The target is dihydroneopterin aldolase from Alphaproteobacteria, an enzyme of folate biosynthesis. Its site centres on a helix that presents acidic, small nonpolar and basic side chains, with a strand and loops alongside. The binder is a nanobody, numbered sequentially along its chain rather than by an antibody convention. All structures and outcomes here are model predictions, untested by experiment.

Target sequence: MTTRDRIFVRDFVLPAEIGIYGHEFGRTQKVRFNVTVELAGSTRGARDLTTVMSYDIVTDAIRAILARGHIQFVEMLAEEIADAVLADERAACVHVRVEKLEIIDGGVGVEIVRERRAPGG

Starting nanobody: EVQLVESGGGLVQPGGSLRLSCAASGRTFDIYIMGWFRQAPGQEREFVALITLSSGYKDYSDSAKGRFTISRDNAKNTVYLQMNSLKPEDTGVYFCAAADKDDTIWNYWGQGTQVTVSS

Structure prediction before any mutation:
Amino acid sequence: MTTRDRIFVRDFVLPAEIGIYGHEFGRTQKVRFNVTVELAGSTRGARDLTTVMSYDIVTDAIRAILARGHIQFVEMLAEEIADAVLADERAACVHVRVEKLEIIDGGVGVEIVRERRAPGG
Amino acid sequence: EVQLVESGGGLVQPGGSLRLSCAASGRTFDIYIMGWFRQAPGQEREFVALITLSSGYKDYSDSAKGRFTISRDNAKNTVYLQMNSLKPEDTGVYFCAAADKDDTIWNYWGQGTQVTVSS
């Protein structure tokens, strides 16, 4: 069994309303997203956009989640991104890294890995 | 400059349906997300639904899930909100909104269309 083919979004930076401290409300801060999706199927020989998951689905999911309003925790944001990506049956596993870029000179945040669970019953 | 024009609002009985339309015009090729918000008198404006213009990714508020459907017509720069099983608490002014791809905030707003759900 070879490793799965992957699509990815790397170093995607957006302004986000995020955090729990009073000074974080009513403003945005830069957040960096790194998302890798392990595909259930192979990209080899794909001739149809519906066969291979588009990375646009990932970037769109991120933008949609941020557009809904203020997010309290980077952990919640990462989980929502993972759930949104895994809702597409072509995604077998997703790696999500979310970094706040304005806390230190560098990034602080969370990284999660979530696998599609085999359907029960 | 982008202009958004809503239509399709009106008076409807509980349990009824309405279809709202939002036509975008002007410099629309940078528009990335379109969506719907609503505002009842004395309340803050609240998110209802959105659709992305690249992949067509859709999202809904908890109150809209299962009753409302957002869709788009790629050929006409038009977004629709199909509202079914309407309730009195859905009453309010419905605003179309759009976001530029360089920003995650809603840059453009329509004038709004009134939806009233009552006997």

Initially, the nanobody's CDR2 loop lies along the helix from target Asp56 to Arg68. CDR1 meets target Asp60 and Arg63, while CDR3 reaches from the helix to target Leu14 and Pro15. Every mutation is in the nanobody, and each design is compared with its parent, the best design so far.

## Design 1: positions 32 and 54

Tyr32Ile with Ser54Lys leaves predicted binding about the same. Both original side chains hydrogen-bond to target Asp60. Ile32 loses that bond but still rests against target Arg63, while Lys54 forms a salt bridge with target Asp56 instead. The new charge pair may offset the lost bonds. The starting design remains the parent.

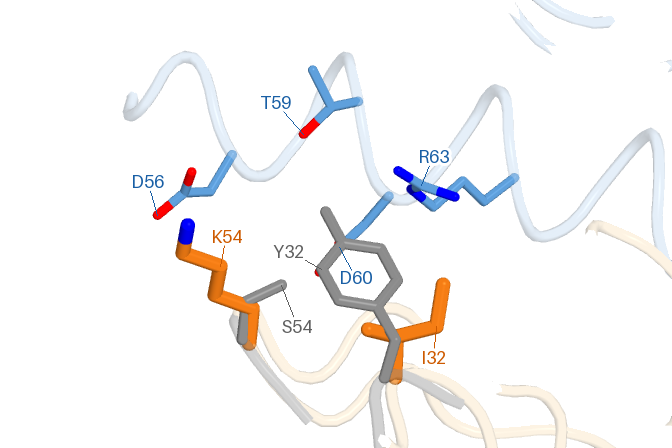
Tyr32Ile and Ser54Lys near target Asp56, Asp60 and Arg63, with old side chains gray, new ones orange and target residues blue. Dashes in these pictures mark polar contacts in a single prediction; the description keeps to bonds found in a majority of the models.

## Design 2: positions 50 and 55

With Leu50Trp and Ser55Thr, predicted binding is far weaker. In the parent, Leu50 lies against target Ala64, and Ser55 fits beside target Asp56 and Ile57 while hydrogen-bonding to Asp60. The variant has no reliable placement on the target. Both replacements add bulk, so crowding is plausible, and neither is kept.

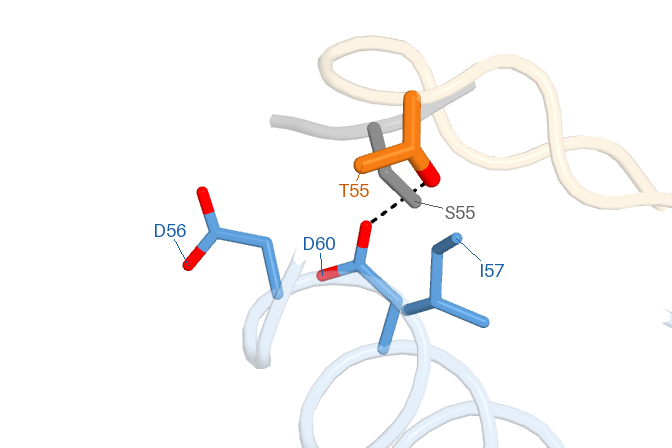
Ser55Thr beside target Asp56, Ile57 and Asp60.

## Design 3: positions 33 and 59

Ile33Leu and Asp59Val leave the score essentially level. Residue 33 shifts from target Arg63 to Ala64. Val59 gives up the salt bridge to target Arg68 but still touches that residue and adds Ala64. Nonpolar contact may compensate for the lost charge pair. The parent is unchanged.

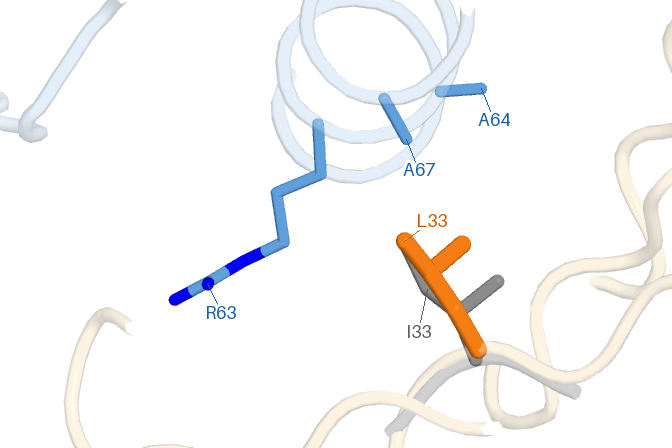
Ile33Leu with target Arg63, Ala64 and Ala67.

## Design 4: positions 55 and 57

Ser55Thr together with Tyr57Pro is predicted to destabilize the complex severely. The parent's Tyr57 covers target Asp60, Ala61, Ala64 and Ala84, whereas the variant cannot be positioned with confidence. Proline removes the ring and restricts the backbone, which could distort CDR2, but the branched Thr55 may also contribute. Both are dropped.

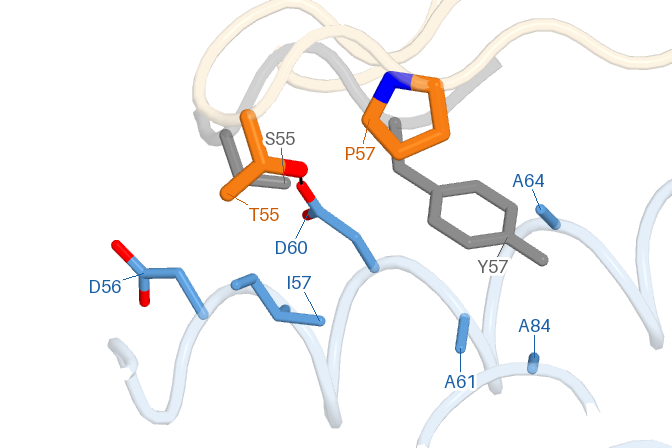
Ser55Thr and Tyr57Pro along target Asp56, Ile57, Asp60, Ala61, Ala64 and Ala84.

## Design 5: positions 32 and 50

Combining Tyr32Gly and Leu50Arg gives a design far inferior by the score, with no dependable binding geometry. Glycine removes the side chain that met target Asp60 and Arg63. Arginine puts a long, positive group where leucine met target Ala64, close to the equally positive Arg68. Either could be responsible, and the parent stays.

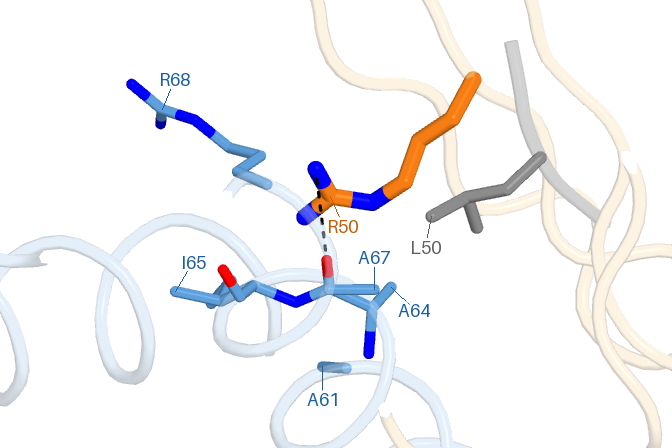
Leu50Arg facing target Ala61, Ala64, Ala67 and Arg68.

## Design 6: positions 50, 57 and 104

Predicted binding is much weaker with Leu50Asn, Tyr57Lys and Thr104Ser, and no convincing complex emerges. The first two put polar groups over the target's alanines, which offer no side-chain hydrogen-bond partners. The third trims a residue that touched target Leu14 and Leu66 and bonded to the Pro15 backbone. Their effects cannot be separated, and none is retained.

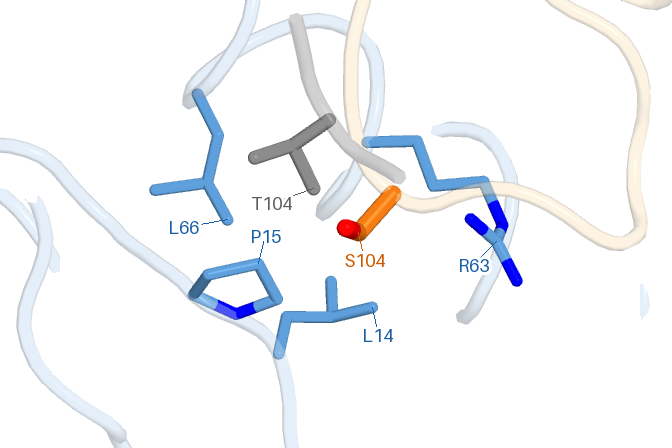
Thr104Ser among target Leu14, Pro15, Arg63 and Leu66.

## Design 7: positions 32, 55 and 101

Tyr32Gly, Ser55Ala and Lys101Leu are together predicted to stabilize the complex. Gly32 makes no lasting contact. Ala55 loses the serine hydroxyl's bond to target Asp60 but keeps the backbone one, and nestles against target Asp56, Ile57 and Asp60. Leu101 preserves a backbone hydrogen bond to target Arg63.

A snug fit at position 55 may matter more than a hydroxyl, though no mutation is isolated. Tolerance of Gly32 here also points to Arg50 as the likelier problem in design 5. This design becomes the parent.

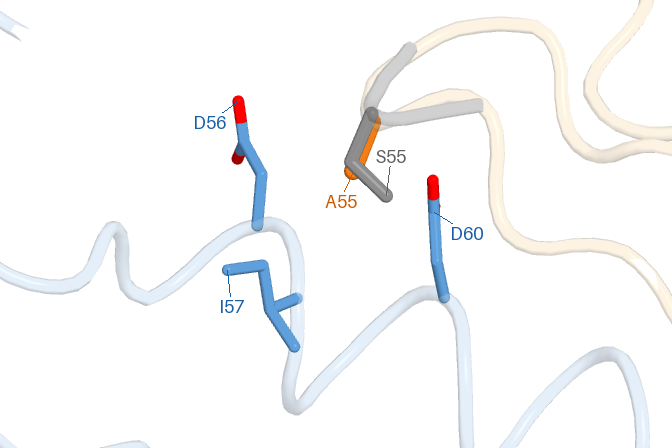
Ser55Ala against target Asp56, Ile57 and Asp60.

## Design 8: positions 57 and 101

Tyr57Asn plus Leu101Phe makes predicted binding far weaker. Tyrosine covered target Ala61, Ala64 and Ala84, but asparagine only grazes target Ile57, Asp60 and Ala61. Phe101 keeps the backbone bond to target Arg63 and adds contact there. Lost nonpolar packing at position 57 seems the likelier cause. The parent stands.

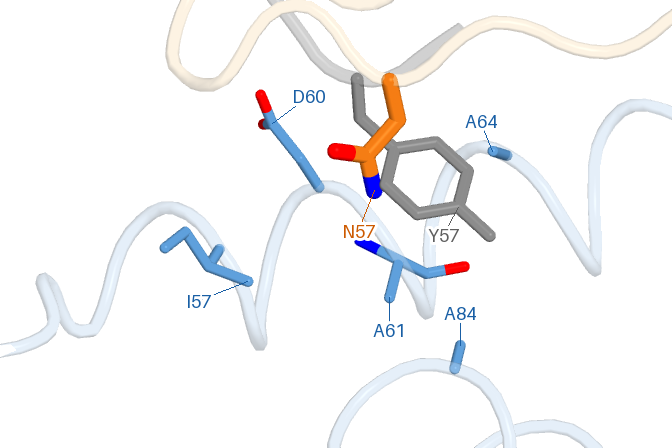
Tyr57Asn near target Ile57, Asp60, Ala61, Ala64 and Ala84.

## Design 9: positions 50, 54 and 104

The trio Leu50Asp, Ser54Arg and Thr104Ser is predicted to destabilize the complex greatly, leaving its arrangement uncertain. Arginine replaces a serine that now bonds to target Asp56, and Ser104 again trims the residue beside target Leu14 and Leu66. Aspartate brings a charge to the contact with target Ala64, where shedding its water would probably be costly. All three are discarded.

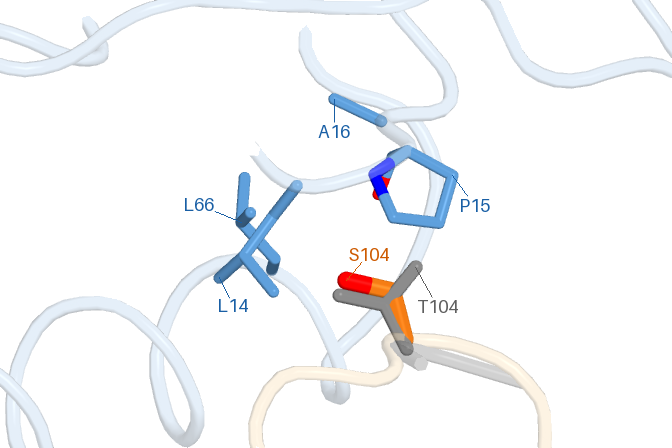
Thr104Ser, with the variant overlaid on the parent's pose, near target Leu14, Pro15, Ala16 and Leu66.

## Design 10: positions 104 and 105

With Thr104Ser and Ile105Arg, the design is superior by the score. Ser104 leaves target Leu14, Pro15 and Leu66 to bond with the Arg63 backbone and touch Ala67, while nanobody Asp103 picks up target Pro15. Ile105 rested on target Thr28, whereas Arg105 only brushes Thr28 and Glu17.

CDR3 may settle more favorably, perhaps helped by attraction to that glutamate, although no salt bridge appears. Ser104 alone is thus unlikely to explain designs 6 and 9. Both mutations pass into the new parent.

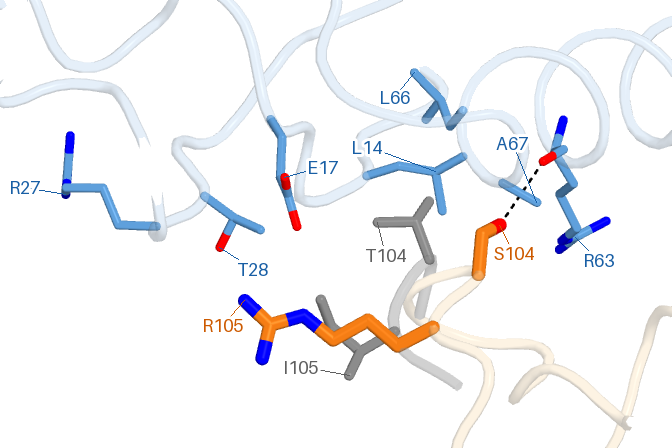
Thr104Ser and Ile105Arg with target Leu14, Glu17, Thr28, Arg63, Leu66 and Ala67.

## Design 11: positions 54, 102 and 105

Predicted binding is weaker after Ser54Leu, Asp102Tyr and Arg105Pro. Leu54 trades a hydrogen bond to target Asp56 for packing and a backbone bond to Asp60. Tyr102, like the aspartate, hardly reaches target Leu14 and Pro15. Pro105 moves onto target Leu66 and Ala67.

Meanwhile, nanobody Ile33 and Ser104 lose their interactions with target Arg63, and Asp103 leaves target Pro15, suggesting that proline reshapes CDR3. The parent is retained.

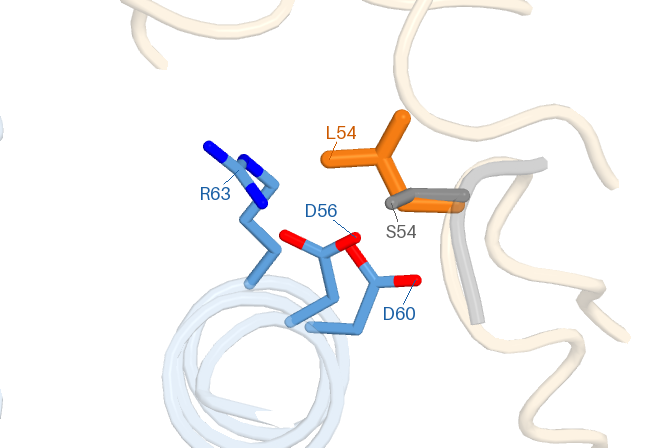
Ser54Leu beside target Asp56, Asp60 and Arg63.

## Design 12: positions 104 and 105

Ser104Gly with Arg105Asn is inferior by the score. Neither new residue holds a stable contact, so the serine's links to target Arg63 and Ala67 disappear, as does the light touch on Glu17 and Thr28. Nanobody Asp103 also releases target Pro15, although Asp59 gains contact with target Arg68. CDR3 probably loses some anchoring, and the pair is set aside.

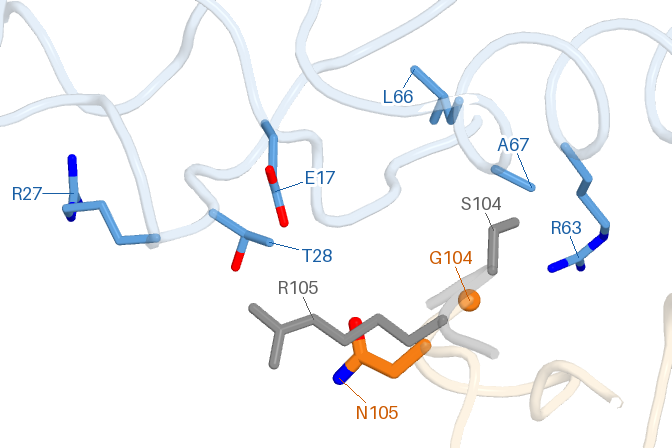
Ser104Gly and Arg105Asn near target Glu17, Thr28, Arg63, Leu66 and Ala67.

## Design 13: positions 50, 56 and 103

Leu50Tyr, Gly56Arg and Asp103Trp make predicted binding much weaker, and the nanobody finds no trustworthy position. The original residues meet target Ala64, Asp60 (only faintly) and Pro15, respectively. Every replacement is larger, so crowding could arise at any of them. Nothing carries forward.

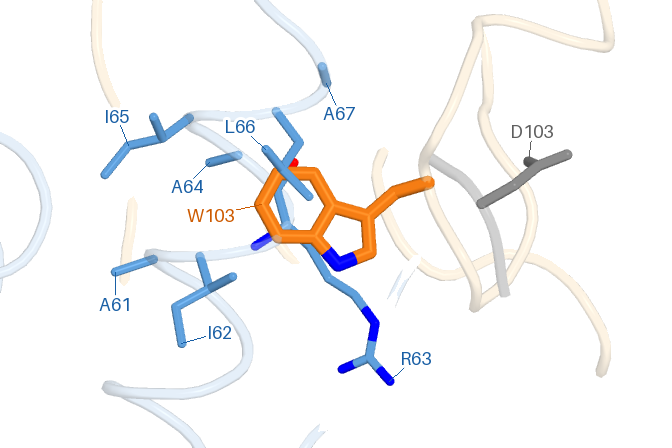
Asp103Trp, with the variant overlaid on the parent's pose, beside the target stretch from Ala61 to Ala67.

## Design 14: positions 54, 101 and 102

Introducing Ser54Tyr, Leu101Asp and Asp102Ile is predicted to destabilize the complex sharply. Tyr54 loses the hydrogen bond to target Asp56 but lies against Asp56 and Asp60, bonding to the latter through its backbone. Asp101 keeps leucine's contacts with target Arg63 without forming a salt bridge, and residue 102 stays peripheral. These contacts do not explain so large a loss. The parent stays.

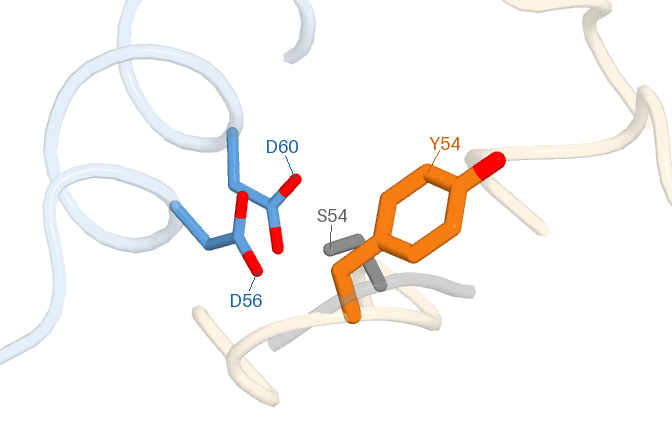
Ser54Tyr next to target Asp56 and Asp60.

## Design 15: positions 52, 55 and 104

Thr52Lys, Ala55Asn and Ser104Glu yield a design far inferior by the score, without a well-defined complex. In the parent, Thr52 and the Ala55 backbone hydrogen-bond to target Asp60, and Ser104 bonds to the target Arg63 backbone. Lysine might seem a good partner for aspartate, but these close contacts may lack room for longer side chains. None is adopted.

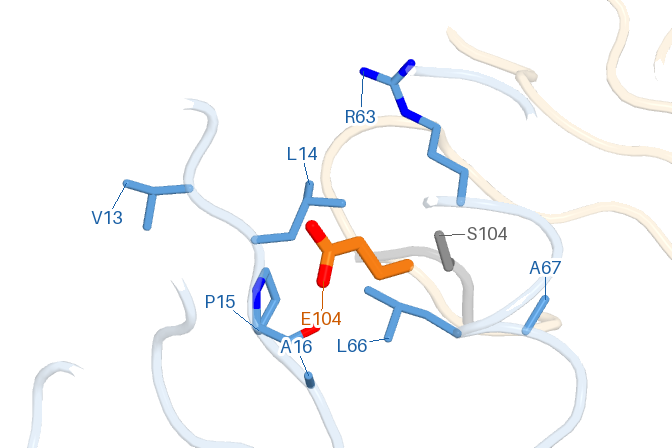
Ser104Glu, with the variant overlaid on the parent's pose, near target Leu14, Pro15, Arg63, Leu66 and Ala67.

## Design 16: positions 33, 57 and 101

With Ile33Val, Tyr57Ile and Leu101Lys, predicted binding is stronger. Val33 and the restored Lys101 maintain the contacts with target Arg63. Nanobody Ile57 gives up target Ala64 and Ala84, keeps Ala61, and gains Asp60 and the target's own Ile57. Nanobody Thr52 now reaches target Ala64, and Ser54 adds packing on target Asp56 and a backbone bond to Asp60. In CDR3, Asp103 and Ser104 lose their previous contacts.

A compact hydrophobe at position 57 may seat CDR2 more closely, which fits the poor showing of the polar asparagine, but the credit belongs to the set. This design becomes the parent.

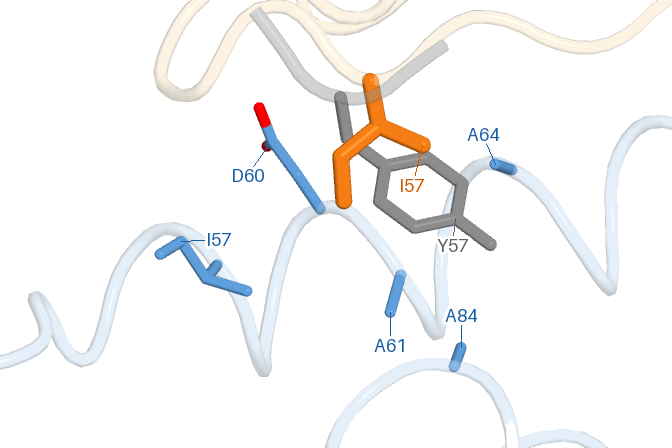
Nanobody Tyr57Ile over target Ile57, Asp60, Ala61, Ala64 and Ala84.

## Design 17: positions 50, 53 and 59

Leu50Ile, Leu53Val and Asp59Ile are predicted to destabilize the complex. Ile50 keeps target Arg68 but slips from Ala64 to Ala67. Residue 53 remains marginal beside target Asp60. Ile59 touches target Ala64 and Arg68 without the salt bridge. Because design 3 lost that bridge with little effect, the altered shape at position 50 may be the larger cost. The parent is kept.

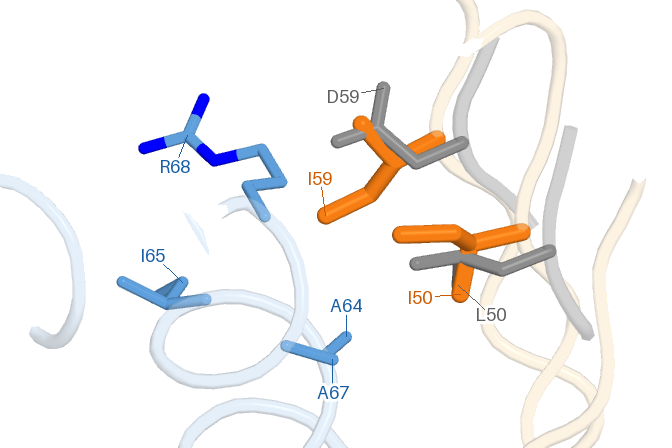
Leu50Ile and Asp59Ile against target Ala64, Ala67 and Arg68.

## The resulting nanobody

Design 16 is the best overall, with a confidently modelled interface and far stronger predicted binding than the start. It carries Tyr32Gly, Ile33Val, Ser55Ala, Tyr57Ile, Thr104Ser and Ile105Arg.

Final sequence: EVQLVESGGGLVQPGGSLRLSCAASGRTFDIGVMGWFRQAPGQEREFVALITLSAGIKDYSDSAKGRFTISRDNAKNTVYLQMNSLKPEDTGVYFCAAADKDDSRWNYWGQGTQVTVSS

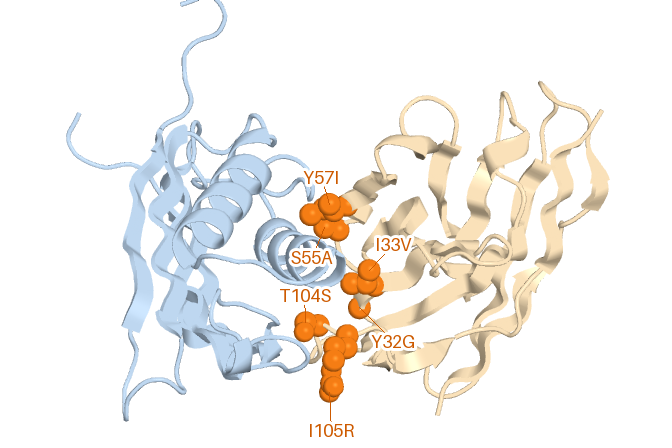
The whole final complex, with the target pale blue, the nanobody pale orange and side chains that differ from the start as orange spheres.

## What this target wants

The predictions favor a close CDR2 fit along the target helix. Nanobody Thr52 and the backbones of Ser54 and Ala55 hydrogen-bond to target Asp60, with small side chains preferred at 52 and 55. Position 57 suits a hydrophobe such as isoleucine over target Ile57 and Ala61. Leucine is favored at 50, against target Ala64 and Arg68: every design replacing it fares worse, though always alongside other mutations.

Nanobody Phe47 and Asp59 meet target Arg68, where the salt bridge appears replaceable. Val33 and Lys101 hold target Arg63, the latter partly through its backbone. A small hydroxyl-bearing residue suits 104, where serine finally bonds to the target Pro15 backbone and touches Leu66. Arg105 rests on target Thr28, and Trp106 contacts target Ala67. Neither Phe47 nor Trp106 is varied.

The predictions argue against bulky or polar residues at 50, anything larger than serine at 55, polar residues or proline at 57, and stripping the side chain from 104. Since mutations always come in groups, these preferences are inferences from combinations.